Q: Which surface of the target does the binder cover?

A: The target is a DUF1508 domain-containing protein, and the binder, a nanobody, lies across several of its strands and the neighboring loops. That surface mixes aromatic and aliphatic side chains with polar and charged ones.

Q: Here is the target sequence: MGKFVVKPASEGMTFNLFANNGQVICRASQVYASEATCMNGVESVRKNCKSKVEDQTVADYAKLKNPKYEIFMDKNGEKYYFRLKAMNGEIIAVSQGYAGKDSCKNGIESVGKNAPDATVVKEDE

And here is the starting nanobody: QLQLVESGGGLVQAGGSMRLSCAASRNVFIMEVGWHRQAPGKQRELVAKIFGDNTDYADSVKGRFTISRDNTKNTVYLQMNSLKVEDTAVYYCAADDPKEPESYWGQGTQVTVSS

Co-folded model of the target and the binder:
Amino acid sequence: MGKFVVKPASEGMTFNLFANNGQVICRASQVYASEATCMNGVESVRKNCKSKVEDQTVADYAKLKNPKYEIFMDKNGEKYYFRLKAMNGEIIAVSQGYAGKDSCKNGIESVGKNAPDATVVKEDE
Amino acid sequence: QLQLVESGGGLVQAGGSMRLSCAASRNVFIMEVGWHRQAPGKQRELVAKIFGDNTDYADSVKGRFTISRDNTKNTVYLQMNSLKVEDTAVYYCAADDPKEPESYWGQGTQVTVSS
């Protein structure tokens, strides 16, 4: 069972999603203006965490409708990332860089496993 | 645009300690930030990275180096302890925007470990 940690950032609130092993598997895509809007972002990740995966690293990949995960590479072709898009196309969660695509896909699976029942912990400071 | 400026490098005796700083021109909280190094005649290698509360280290520095960030500043640090001659390199700070395929690099700071 994972957890969302909602915490202050320099000009608002952000969140991390932790897996059971204590690793952050994705983060908020932005610093939210308030705790309330940050919590809406958390709930959007819960709602969308089991979306289909559009692997943009495959030549001529099929474009999927939102909500979806997108797998993409950095401009140097060195790291794989995933991002989660809500129905309206907003990016609601982002990952760290992975050296391999399989690890990136495992990260996506981890979000789907951990987010639905994750508790919410609020941190001050 | 994001600018990264490294500082804190210089000459240090083997067994000593040194702290590098990476000052960012704007907020990097959402980004993945890492330290890389390039020794003479070698390829550049990742030394440490931080993403949220996740930290990761190259095997050669694990237990000796610590990456951290200052929540009140746009600054990421690399604390280097128990320095060895083989740690001699130019150290670069890099930030990757996980929303877009953009990478930002600093100019580098020289670290020289003398025996």

How should I read the trials?

A: Every structure and every change in binding is a prediction, not a measurement. Each trial mutates the best design so far and is compared with it, and only improvements are carried forward. Numbering is sequential along each chain and follows no antibody scheme.

Q: What happens with F to K at position 29, in CDR1, plus N to F at position 54, in CDR2?

A: Computed binding goes down. Originally, binder F29 rests against target A9, while binder N54 touches target Q23 and hydrogen-bonds to the V24 backbone. The mutant cannot be placed reliably, so its contacts are unknown, and neither mutation can be singled out.

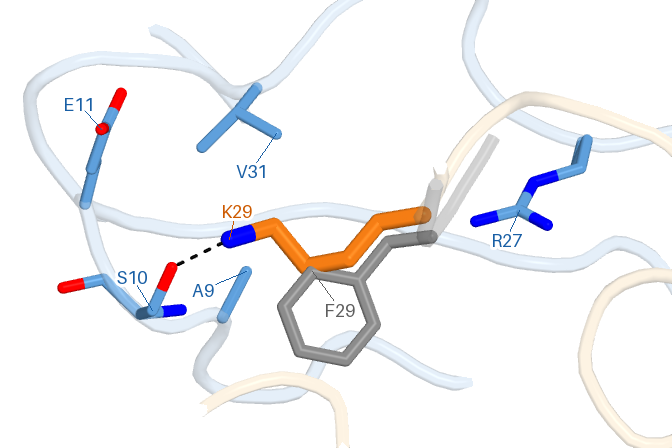
F to K at position 29 near target A9, S10 and R27, with the old side chain gray, the new one orange and target residues blue. Here and below, any dashes link polar atoms that lie close in one sampled model; the text follows the consensus of the predictions, so the two can differ.

Q: And E to N at position 32, in CDR1?

A: It is predicted to be deleterious. Binder E32 forms a salt bridge with target K79 and a hydrogen bond to the G97 backbone. Losing the charge pair is a plausible cause, though the mutant's placement is uncertain.

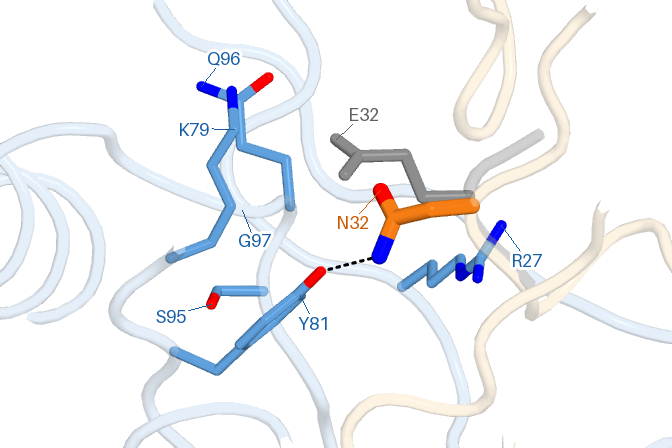
E to N at position 32, with target K79, Q96 and G97.

Q: What about N to S at position 54?

A: The calculation disfavors it. Serine is still polar but may be too short to reach target Q23 and V24 as asparagine does. There is no dependable structure to confirm this.

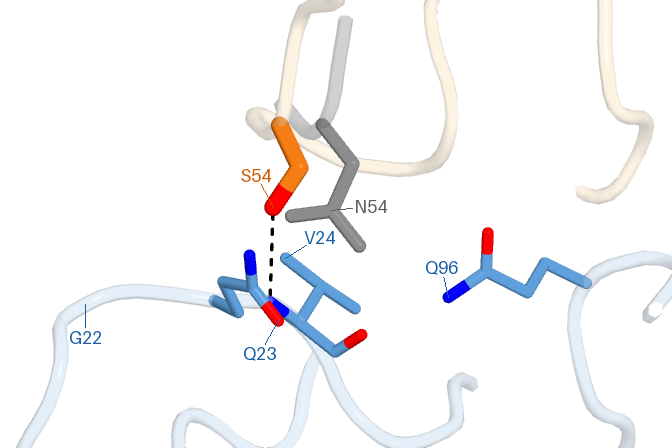
N to S at position 54, beside target Q23 and V24.

Q: How does CDR1 respond to F to E at position 29 with I to L at position 30?

A: Computed binding goes up sharply, and both mutations are kept. Binder E29 retains the contacts with target A9 and R27 and adds hydrogen bonds to the side chain and backbone of S10, which a phenyl ring cannot make. Binder L30 lies against target Q30 and V31, where isoleucine meets S29 and Q30. Either mutation could drive the gain, which comes although binder D96 and E102 lose their bonds to target Y81 and K75.

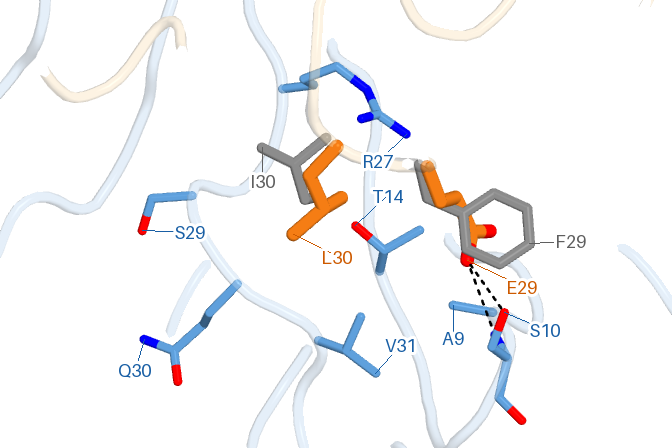
F to E at position 29 and I to L at position 30, with target A9, S10, Q30 and V31.

Q: What does L to F at position 30 do?

A: It is strongly disfavored by the calculation. The ring leaves target Q30 for A9, T14 and R27, still touching V31, and binder D53 slips off target F18. A rigid aromatic side chain may fit here less well than leucine.

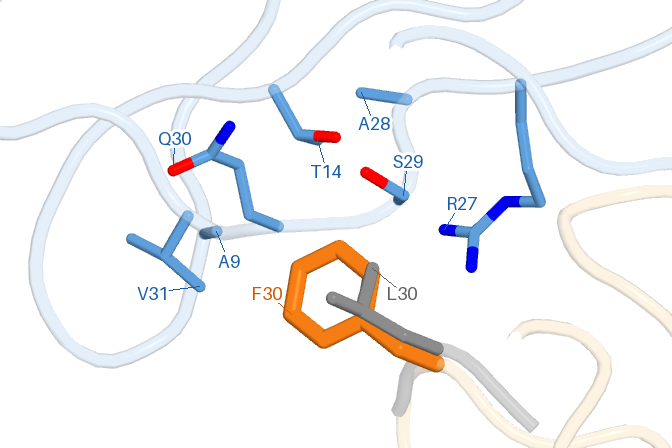
L to F at position 30, among target T14, R27, Q30 and V31.

Q: Suppose E to F at position 29 is paired with P to A at position 98, in CDR3?

A: Computed binding falls steeply. Binder F29 still touches target A9, but the hydrogen bonds to S10 and R27 disappear. Binder A98 meets target Y81 and V94, as proline does. The contacts point toward position 29, although the trial does not separate the mutations.

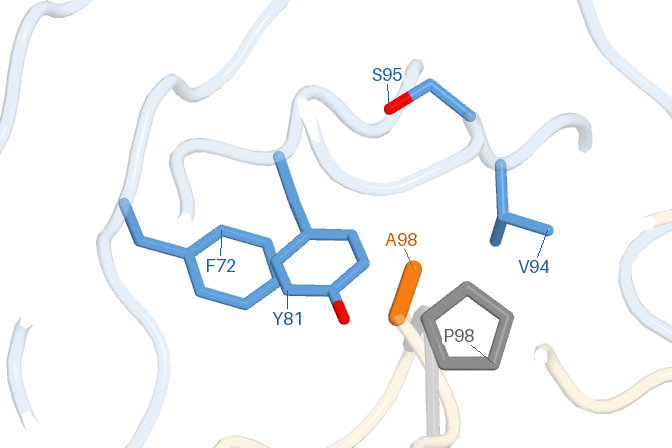
P to A at position 98, with target Y81 and V94.

Q: And P to L at position 98 by itself?

A: That is predicted to be deleterious. Leucine also contacts target Y81 and V94, but binder N54 loses a hydrogen bond to target Q96, and binder K99 leaves target V94. Proline's rigidity may help shape the loop, though the local contacts do not settle the cause.

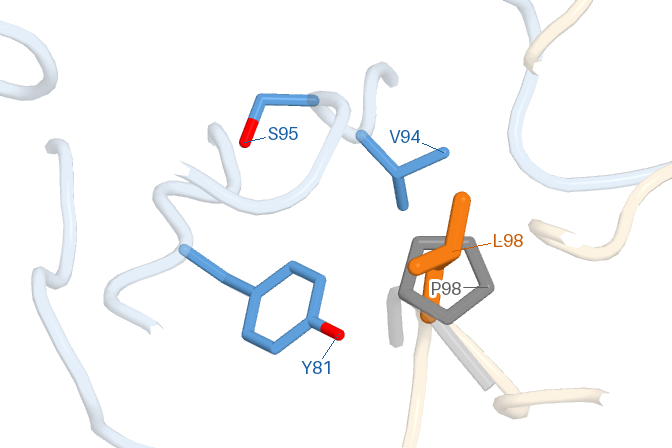
P to L at position 98, near target Y81, V94 and S95.

Q: Further along CDR3, what about P to R at position 101?

A: Computed binding goes up, and the mutation joins the best design so far. Proline rests on target F72 and D74. Arginine keeps the F72 contact and reaches target E70 for a salt bridge and Q56 for a hydrogen bond, apparently outweighing its closeness to the positive target R83. Binder D96 and E102 also recover their bonds to target Y81 and K75.

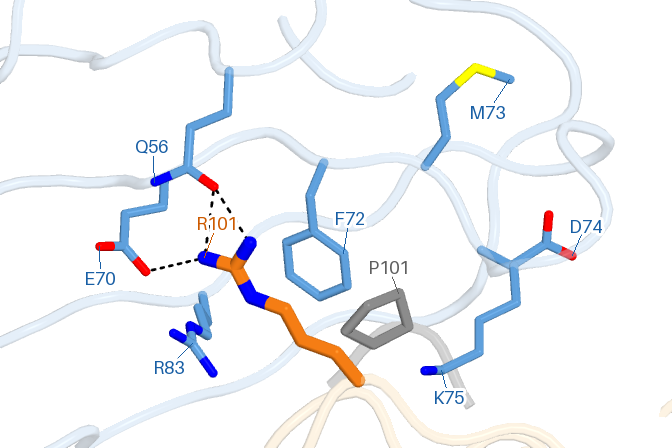
P to R at position 101, with target Q56, E70, F72 and R83.

Q: What comes of F to Y at position 51, in CDR2, together with R to E at position 101?

A: The pair is predicted to be highly deleterious. Binder Y51 adds hydrogen bonds to the backbone of target V94 and Q96. Binder E101 pairs with target R83 but gives up E70 and Q56, and binder D96 loses target Y81. The new bonds seem not to repay those losses.

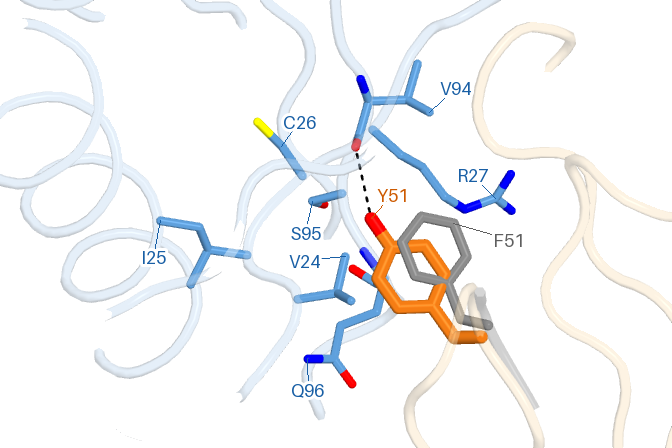
F to Y at position 51, with target R27, V94 and Q96.

Q: How about D to Y at position 96 and R to Y at position 101, both in CDR3?

A: Computed binding drops a long way. Binder Y96 removes a negative charge near target D74 but forfeits the salt bridge to K79 and the hydrogen bond to Y81. Binder Y101 keeps only target F72. Aromatic packing appears a poor substitute for this polar network.

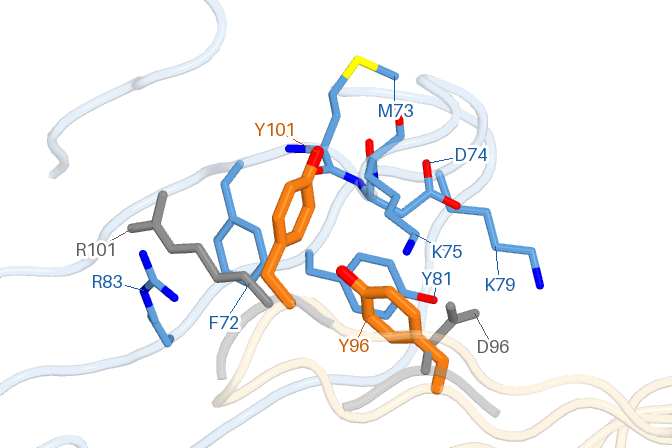
D to Y at position 96 and R to Y at position 101, with target F72, D74, K79 and Y81.

Q: What does E to R at position 32 give?

A: The calculation heavily disfavors it. Here binder E32 bonds to target K79, Y81 and the G97 backbone. No trustworthy arrangement emerges for the mutant, but a positive charge facing K79 would probably turn attraction into repulsion.

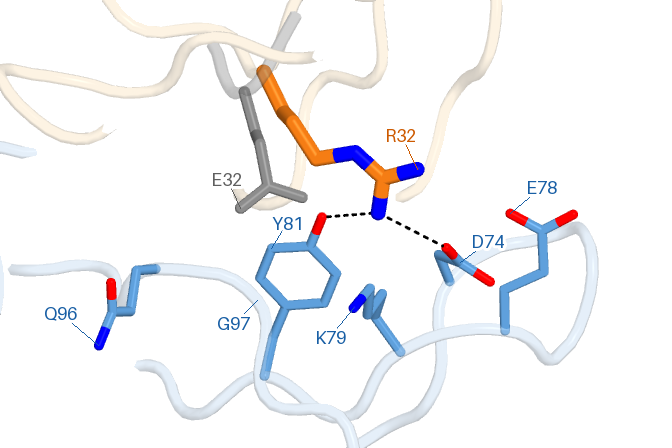
E to R at position 32, near target K79, Y81 and G97.

Q: And D to T at position 53, in CDR2?

A: It is predicted to be beneficial and is carried forward. Aspartate has a salt bridge with target K7 and leans on F18, whereas threonine only grazes F18 and V24. Binder N54 gains contact with target Q23, but the contacts do not readily explain the improvement. Perhaps partly burying aspartate costs more than its salt bridge returns.

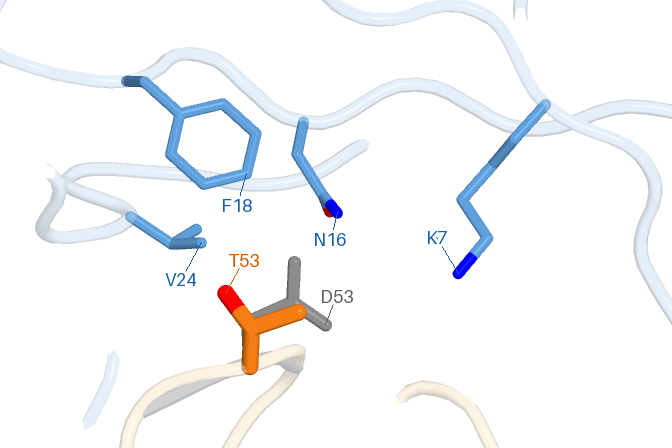
D to T at position 53, with target K7, F18 and V24.

Q: What if L to V at position 30 accompanies R to L at position 101?

A: Computed binding goes down substantially. The shorter binder V30 holds target Q30 but loses V31. Binder L101 touches target F72 but cannot make arginine's polar bonds to Q56 and E70. Both losses may contribute.

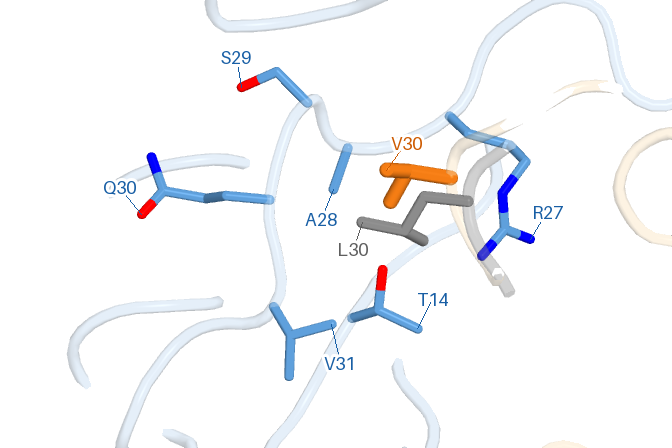
L to V at position 30, beside target Q30 and V31.

Q: What does F to Y at position 51 do alone?

A: It is predicted to be neutral, so phenylalanine stays. Both rings sit against target R27, S95 and Q96. Tyrosine adds hydrogen bonds to the backbone of R27 and V94, which may merely replace bonds to water. This suggests that glutamate at binder position 101 is the main liability in the earlier pairing.

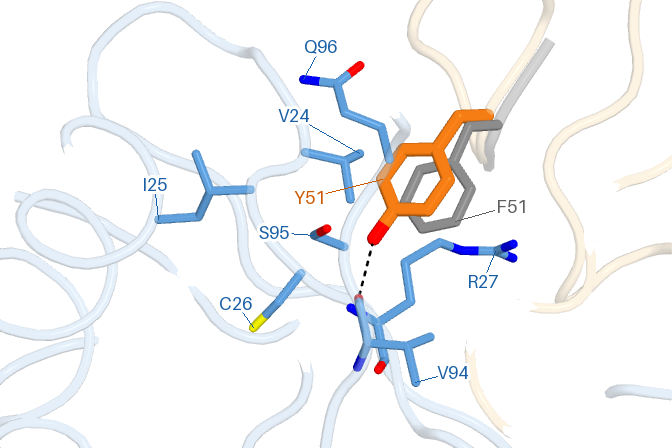
F to Y at position 51, among target V24, R27, V94 and Q96.

Q: And F to N at position 51?

A: A large loss of binding is predicted. Asparagine hydrogen-bonds to target R27 and touches Q96 but no longer covers V94 and S95, while binder N54 loses target Q23 and Q96. Since tyrosine is tolerated, the ring's broad surface is probably what matters.

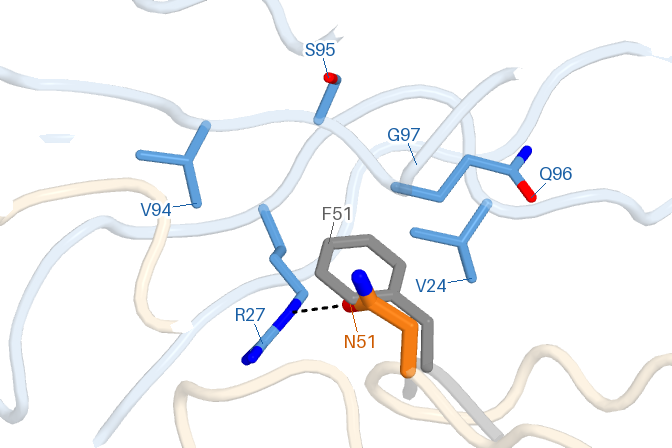
F to N at position 51, with target R27, V94, S95 and Q96.

Q: How does L to F at position 30 fare now that the binder has T53 and R101?

A: Computed binding goes down. The ring trades target Q30 and V31 for S29, and binder E29 loses its hydrogen bonds to target S10. Phenylalanine sits differently in the two backgrounds, but leaves Q30 in both.

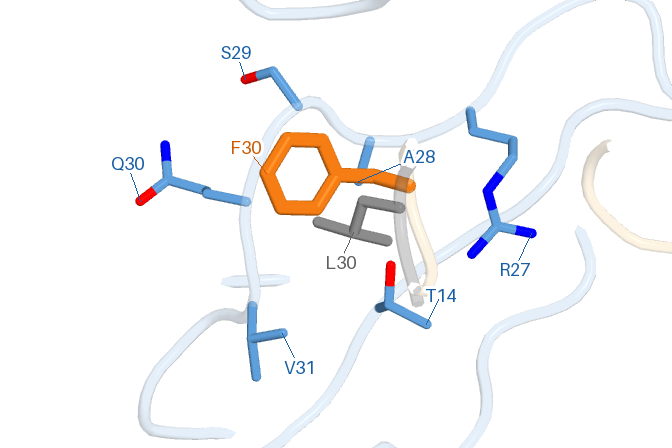
L to F at position 30, near target S29, Q30 and V31.

Q: What about T to E at position 53 with K to F at position 99, in CDR3?

A: The combination is strongly disfavored by the calculation. Binder K99 lies along target S29 and I91, and its backbone hydrogen-bonds to target R83. A ring might fit badly there, or restoring a negative charge at binder position 53 might hurt, but the mutant's geometry is too uncertain to say.

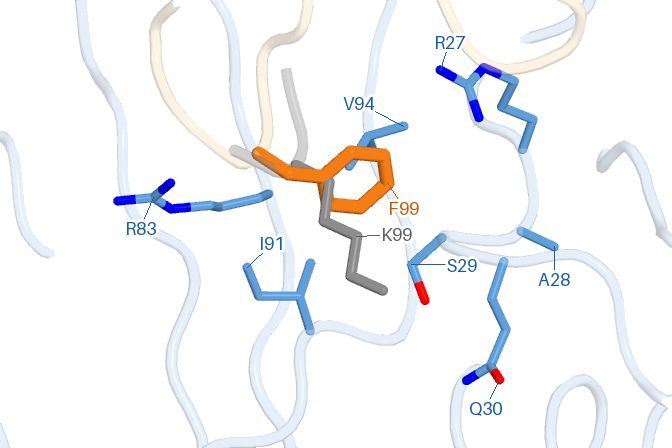
K to F at position 99, with target S29, R83 and I91.

Q: What is the effect of G to A at position 52, in CDR2?

A: The calculation favors it, and it is kept. Glycine hardly reaches target R27, while alanine's methyl group settles against V24 and R27, plausibly filling a small gap. Binder L30 also gains contact with target R27, although binder E29 loses its bond to the side chain of target S10.

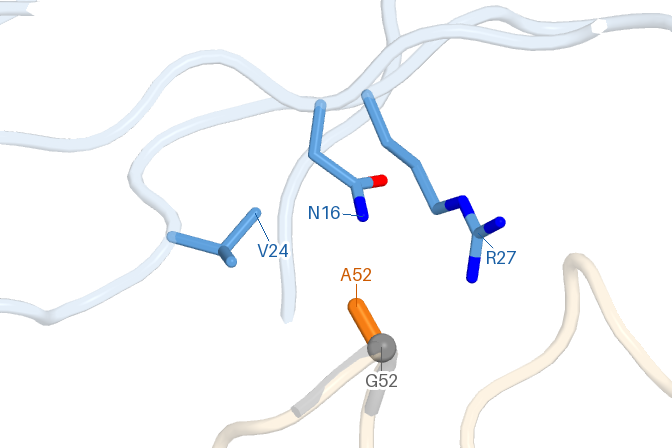
G to A at position 52, with target N16, V24 and R27.

Q: And L to P at position 30?

A: It is predicted to be deleterious. Proline touches target S29 in place of R27 and Q30. Binder E29 gains a salt bridge with target R27 but loses the S10 backbone, which suggests that proline reshapes the loop.

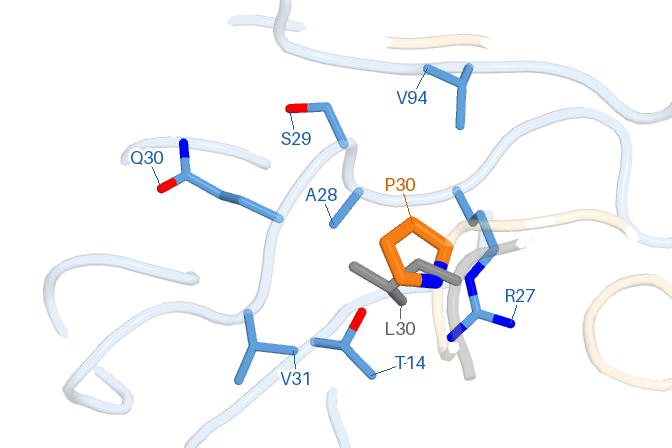
L to P at position 30, near target R27, S29 and Q30.

Q: Which design ranks highest overall?

A: The one combining F to E at position 29, I to L at position 30, G to A at position 52, D to T at position 53 and P to R at position 101. Its computed binding is far above that of the start, and its interface is modelled with confidence.

Its sequence is: QLQLVESGGGLVQAGGSMRLSCAASRNVELMEVGWHRQAPGKQRELVAKIFATNTDYADSVKGRFTISRDNTKNTVYLQMNSLKVEDTAVYYCAADDPKERESYWGQGTQVTVSS

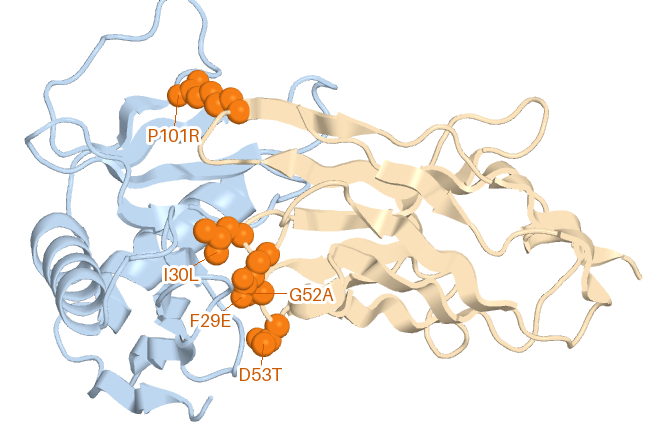
The whole final complex, with the target pale blue, the binder pale orange and the side chains that differ from the start as orange spheres.

Q: So what does this target want from a binder?

A: In CDR1, the predictions favor glutamate at position 32, facing target K79, and the pairing of glutamate at 29 with leucine at 30, which engage target S10 and Q30 respectively.

In CDR2, they favor an aromatic ring at 51 over target R27 and V94 through Q96, alanine over glycine at 52, neutral threonine over aspartate at 53, and asparagine at 54 to reach the backbone of target V24.

In CDR3, they favor proline at 98 against target Y81 and V94, and arginine at 101 reaching target E70 and Q56. Binder D96 and K99 also look worth keeping, though each is changed only alongside another mutation.

The predictions argue against removing or reversing the charge at binder position 32, placing phenylalanine or proline at 30, losing the ring at 51, shortening 54 or putting leucine at 98. Every pairing that replaces the arginine at 101 also lowers computed binding greatly. An added hydrogen bond or salt bridge is no guarantee of a predicted gain, as tyrosine at 51 and aspartate at 53 show.